Client: How does a nanobody grip a site where opposite charges sit beside greasy side chains and exposed backbone? The target is RlmH, the rRNA large subunit m3Psi methyltransferase from Acidobacteriaceae.

Target sequence: MNRQAGRTPAYAILLDSRGKEYSSEEFAGQIGRLRDEGTQRLVLAVGPADGWSPEARQRADLLLSLGRMTLPHQLARVVLAEQVYRAFTILAGHPYHSGH

Starting nanobody: QVQLQESGGGLVQAGGSLRLSCAASGRITDDYTMGWFRQAPGKEREFVATVNLQTGKIVYADFVKGRFTLSRDNAKNMVYLQMNSLKPEDTAVYYCGAQGFFGGLYNANYYDYWGQGTQVTVSS

Here is the predicted structure of the unmutated complex.
Amino acid sequence: MNRQAGRTPAYAILLDSRGKEYSSEEFAGQIGRLRDEGTQRLVLAVGPADGWSPEARQRADLLLSLGRMTLPHQLARVVLAEQVYRAFTILAGHPYHSGH
Amino acid sequence: QVQLQESGGGLVQAGGSLRLSCAASGRITDDYTMGWFRQAPGKEREFVATVNLQTGKIVYADFVKGRFTLSRDNAKNMVYLQMNSLKPEDTAVYYCGAQGFFGGLYNANYYDYWGQGTQVTVSS
């Protein structure tokens, strides 16, 4: 049976302490692959303080970690937004990404 | 390194069923995606279904329309494709593939490892 997620174009990334860690270059590569496949929506979510439910994790396309340290939700959102922006600058060849 | 071996192909009449198996060996981790693709003569390799080993999420190609079900056995590193209500147009070599990146689910070029393929032939 096709789940609703298979019928929407959204790619869901959940921030999770047990998620996969990437360098900025690796993360840009993942976004580039999604773009090449025609992904039209990318959803990135910072989870509740108690973590994601098993059902939410199963619906995700990627569980992403920003590292082992604990970040408050608003700072995690800022870091995530900055890393998304940086990924697009890497894909475009913009000099914003110059090793930090 | 990951090695993949498909099995379960064969000849079946239209409306019939087959169950394909893919055994993964080597250093497969839970951040891999495994999937099934198929290739009919004269056509490009076509996405069928994938499972994200990190999350458990399964995605099917639109043509599947509920006829195929992907499942897995984590303890044995096995992925299965149950194919029901088979049609002659499902005739193809079915390949199991694996990739260590998330993204590019439908694009065979992003898959790093492939099995040898198993022939599925559906007669009318």

Consultant: All structures and outcomes here are computed, with binding judged from modelled interfaces rather than measured. Numbering is sequential along each chain, not an antibody scheme. Initially, the binder's CDR2 lies along target residues Ala60 to Leu63, while CDR3 meets the helix bearing Gln30, Arg33, Asp36 and Glu37.

Client: What does serine in place of Leu105 do in CDR3?

Consultant: Predicted affinity is about the same. Leucine's backbone hydrogen-bonds to target Glu37, which serine only grazes. New contacts, from binder Phe102 to target Tyr22 and binder Gly103 to target Gln30, may compensate. The starting sequence remains the working design.

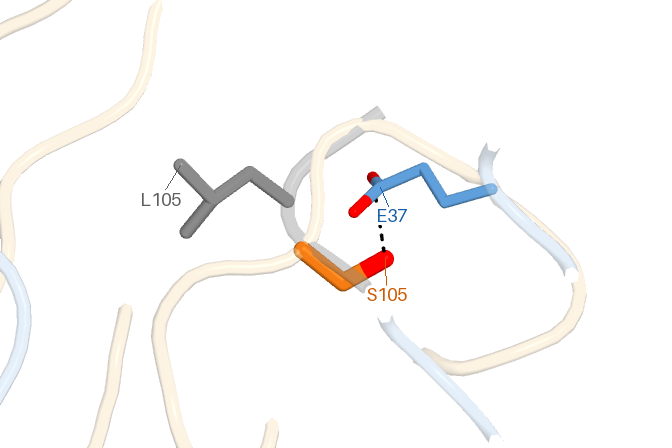
Serine in place of Leu105 near Glu37, with the old side chain gray, the new one orange and target residues blue. Only one of the repeated predictions is pictured each time, with dashes for its possible hydrogen bonds; the discussion ignores those that don't recur across predictions.

Client: And glutamate in place of Leu105?

Consultant: It is predicted to bind far worse. The backbone bond to target Glu37 gives way to an uncertain pose, plausibly because two carboxylates repel. Leucine stays.

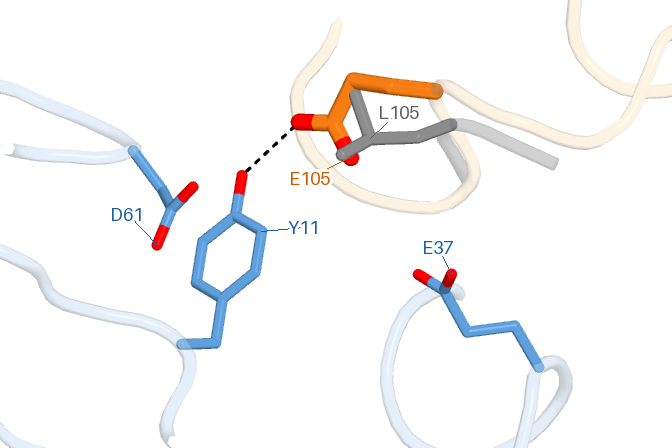
Glutamate in place of Leu105, with target Tyr11, Glu37 and Asp61.

Client: In CDR2, what about methionine in place of Asn52?

Consultant: Predicted affinity decreases sharply, so asparagine stays. It hydrogen-bonds to the backbone of target Asp61, which methionine's nonpolar side chain is ill-equipped to do, and no reliable binding pose emerges.

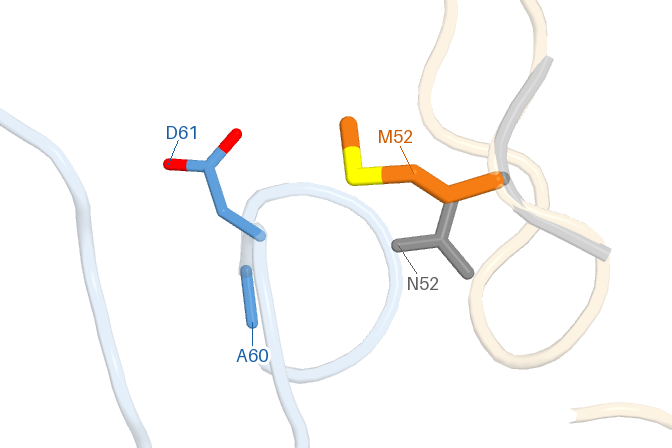
Methionine in place of Asn52, laid onto the earlier pose, with target Ala60 and Asp61.

Client: Aspartate in place of Tyr110, in CDR3?

Consultant: The modelled interaction gets much weaker. Tyrosine rests against target Arg33 and hydrogen-bonds to Asp36, whereas the variant has no dependable pose. Aspartate probably offers too little surface and brings negative charge near target Asp36 and Glu37. Tyrosine is retained.

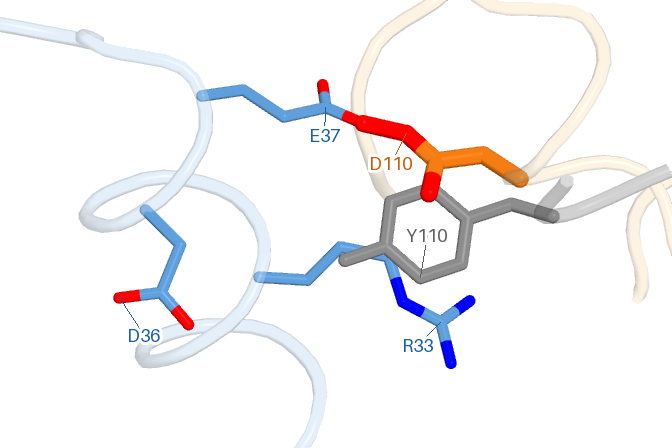
Aspartate in place of Tyr110, with target Arg33, Asp36 and Glu37.

Client: What follows from arginine in place of Gln99, also in CDR3?

Consultant: Predicted affinity increases. Glutamine only brushes target Arg33, while the longer, positive arginine forms a salt bridge with target Glu37. That attraction apparently outweighs having a like charge close to Arg33. Arg99 enters the working design.

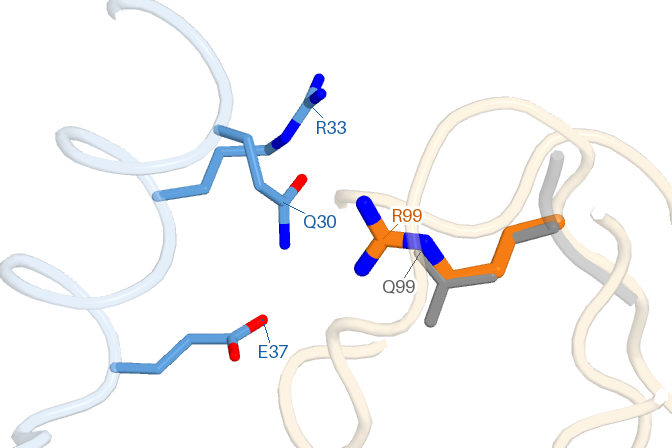
Arginine in place of Gln99, with target Gln30, Arg33 and Glu37.

Client: Then asparagine in place of Arg99?

Consultant: This substitution is expected to reduce affinity. The salt bridge to target Glu37 disappears, and the short, neutral asparagine makes no lasting contact. Neighbouring binder residues pick up target Lys20, Leu34 and Tyr11, seemingly too little to compensate. Arginine stays.

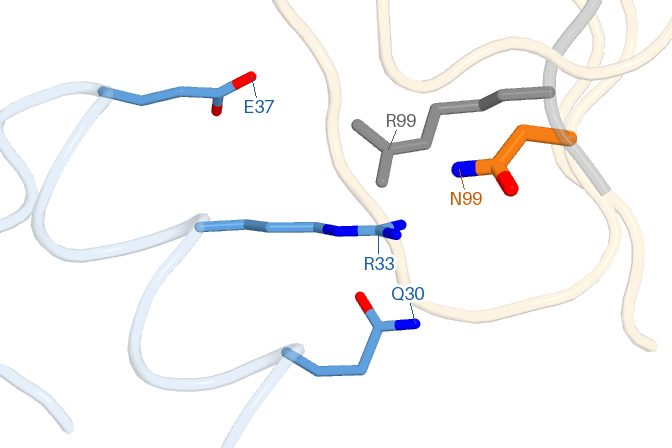
Asparagine in place of Arg99, with target Gln30, Arg33 and Glu37.

Client: How does leucine in place of Phe102 fare in that loop?

Consultant: It is predicted to bind far better, and joins the working design. Phenylalanine lies against target Tyr22, Gln30 and Leu62; leucine instead makes a backbone hydrogen bond to target Tyr11, on a strand. The smaller side chain may let the loop settle there, though that exchange alone hardly explains so large a gain.

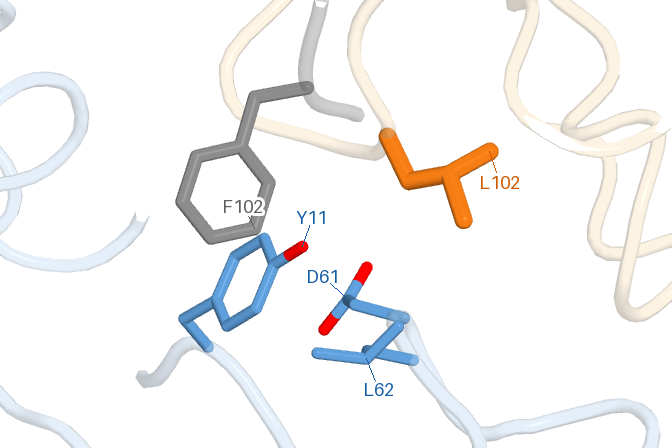
Leucine in place of Phe102, with the old binder laid onto the new pose and target Tyr11, Asp61 and Leu62.

Client: Back in CDR2, phenylalanine in place of Asn52?

Consultant: Predicted affinity is far lower, and the pose becomes uncertain. A ring cannot reproduce asparagine's hydrogen bond to the backbone of target Asp61, and its bulk may crowd the loop. Asparagine remains.

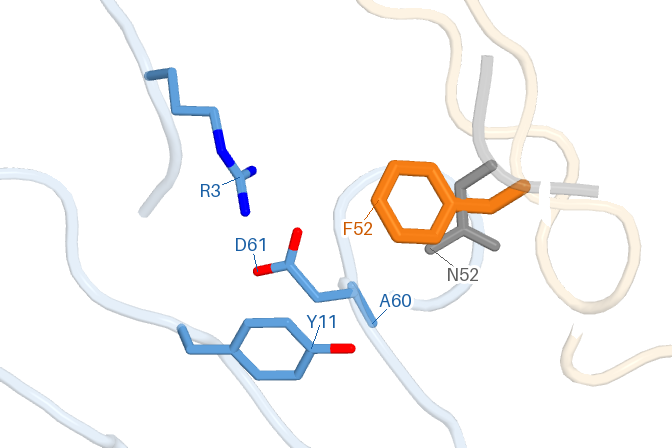
Phenylalanine in place of Asn52, with target Arg3, Tyr11, Ala60 and Asp61.

Client: What about aspartate in place of Tyr106, in CDR3?

Consultant: Predicted affinity is essentially unchanged. In the working design, this tyrosine only skims target Gln4 and Thr8, and aspartate lies against Met1 instead. Contacts with that end of the target seem to matter little. The substitution is not adopted.

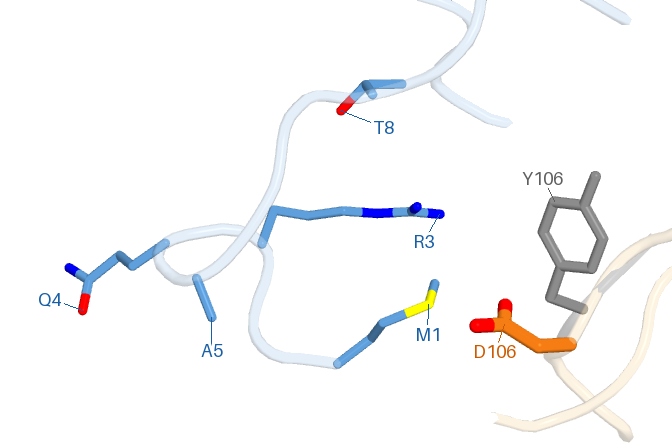
Aspartate in place of Tyr106, with target Met1, Arg3, Gln4, Ala5 and Thr8.

Client: And histidine in place of Tyr110?

Consultant: The modelled interaction gets far weaker. Tyrosine by now rests on target Glu37. Histidine keeps that contact and adds a backbone hydrogen bond to target Arg33, but the pose shifts. The larger ring may help seat the binder, as the aspartate result also suggests, so tyrosine stays.

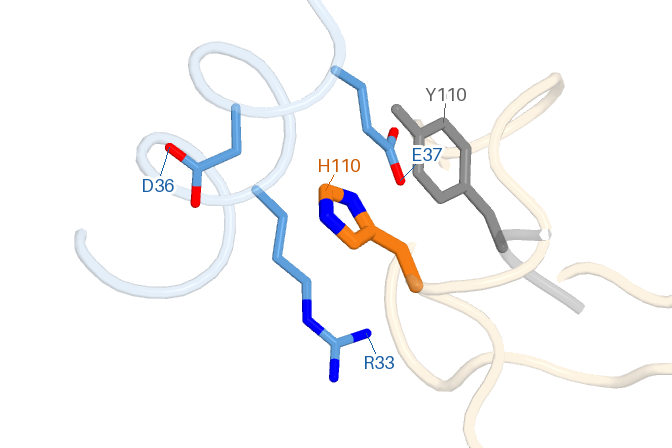
Histidine in place of Tyr110, with target Arg33, Asp36 and Glu37.

Client: Lysine in place of Gly104, in CDR3?

Consultant: It is expected to reduce affinity greatly. Glycine merely grazes target Tyr11, while lysine lies against target Glu37 and hydrogen-bonds with it, as the binder changes position. Those additions don't explain the loss; perhaps the loop needs glycine's flexibility or small size. Glycine is kept.

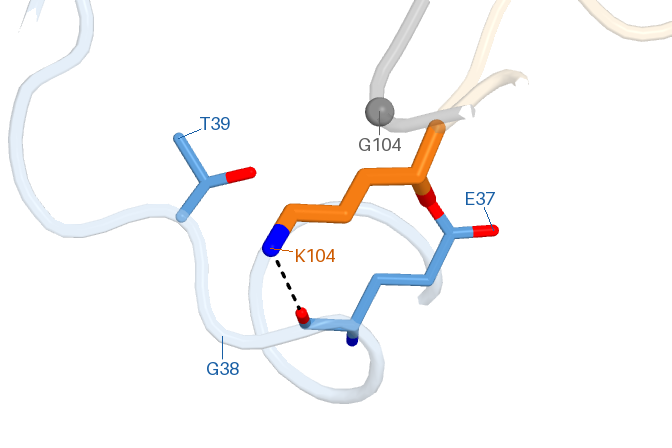
Lysine in place of Gly104, with target Glu37, Gly38 and Thr39.

Client: What does serine in place of Leu105 do in the current working design?

Consultant: Here predicted affinity is higher, and Ser105 is carried forward. Leucine now has no stable target contact and serine scarcely reaches target Glu37, so contacts explain little. A small polar residue may suit an exposed position better. This substitution made no clear difference before Arg99 and Leu102 were present, so context appears to matter.

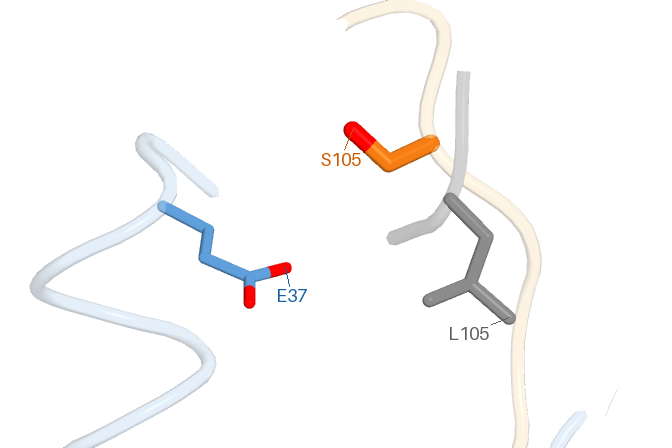
Serine in place of Leu105, with target Glu37.

Client: In CDR2, aspartate in place of Gly56?

Consultant: The variant is predicted to bind about equally well. Glycine just brushes target Gln58, and aspartate gains a backbone hydrogen bond to it. The cost of shedding water may cancel that bond's benefit. The working design keeps glycine.

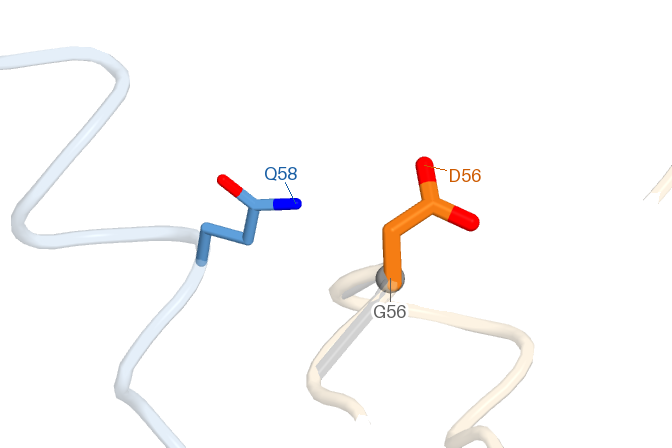
Aspartate in place of Gly56, with target Gln58.

Client: And glutamate in place of Arg99?

Consultant: Predicted affinity decreases steeply, leaving no trustworthy pose. Glutamate might seem a partner for target Arg33, but it removes the salt bridge to Glu37 and probably repels that residue. With glutamine and asparagine also trailing arginine, Glu37 looks like the charge to satisfy. Arg99 stays.

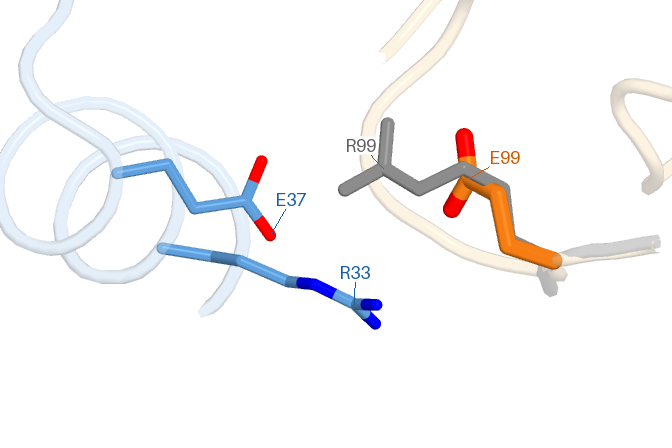
Glutamate in place of Arg99, laid onto the earlier pose, with target Arg33 and Glu37.

Client: What about leucine in place of Phe101, in CDR3?

Consultant: It is predicted to bind worse. Phenylalanine spans target Tyr11, Gln30, Arg33 and Leu34, and leucine loses Tyr11. Binder Leu102 gains contact with target Leu62 and binder Asp112 a salt bridge with target Arg33, but the broad ring apparently counts for more. Phenylalanine remains.

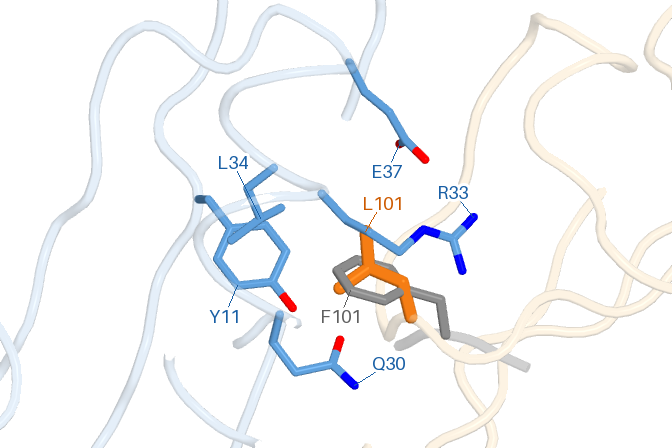
Leucine in place of Phe101, with target Tyr11, Gln30, Arg33, Leu34 and Glu37.

Client: And aspartate in place of Asn52?

Consultant: Predicted affinity is much lower, with no convincing pose, so asparagine stays. Aspartate is similar in size but lacks the amide that can donate a hydrogen bond to the backbone of target Asp61, and its charge may repel that residue. Methionine and phenylalanine lack that donor too.

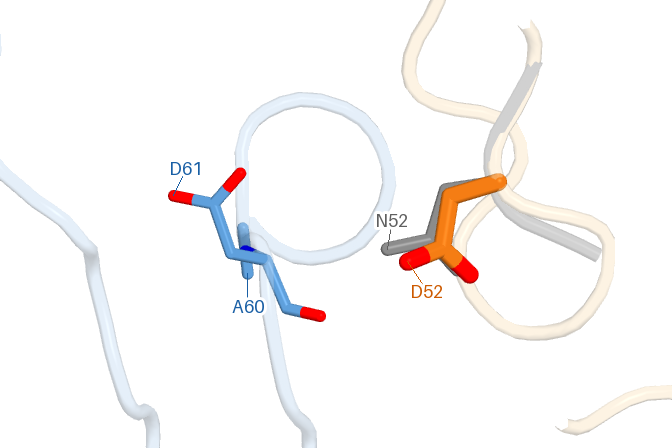
Aspartate in place of Asn52, laid onto the earlier pose, with target Ala60 and Asp61.

Client: Which design comes out best overall?

Consultant: The one carrying Arg99, Leu102 and Ser105. It is predicted to bind far better than the start, with a confidently modelled interface.

Final sequence: QVQLQESGGGLVQAGGSLRLSCAASGRITDDYTMGWFRQAPGKEREFVATVNLQTGKIVYADFVKGRFTLSRDNAKNMVYLQMNSLKPEDTAVYYCGARGFLGGSYNANYYDYWGQGTQVTVSS

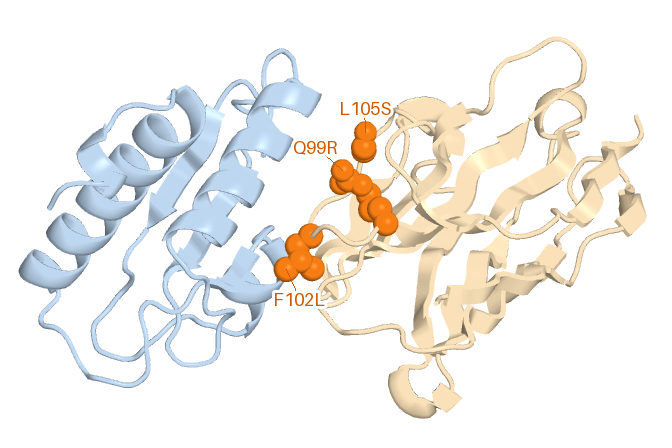
The whole final complex, with the target pale blue, the binder pale orange and side chains that differ from the start as orange spheres.

Client: So what does this target want from a binder?

Consultant: In CDR3, the predictions favor arginine at 99 to pair with target Glu37, phenylalanine at 101 to cover Tyr11 and the helix, and tyrosine at 110 against Glu37. They prefer leucine at 102, whose backbone bonds to target Tyr11, glycine at 104 and, in this setting, serine at 105.

In CDR2, they favor asparagine at 52 for the backbone of target Asp61. Binder Gln54 and Thr55 bond to the backbone of target Leu63 and Ala60, binder Lys57 pairs with Asp61, and CDR1's Asp31 rests on target Lys20, though no step tests these positions. Binder positions 56 and 106 tolerate aspartate without predicted gain.

The predictions argue against acidic side chains at 52, 99, 105 and 110, large nonpolar ones at 52, smaller ones at 101 and 110, and lysine at 104, even where a substitution adds a hydrogen bond.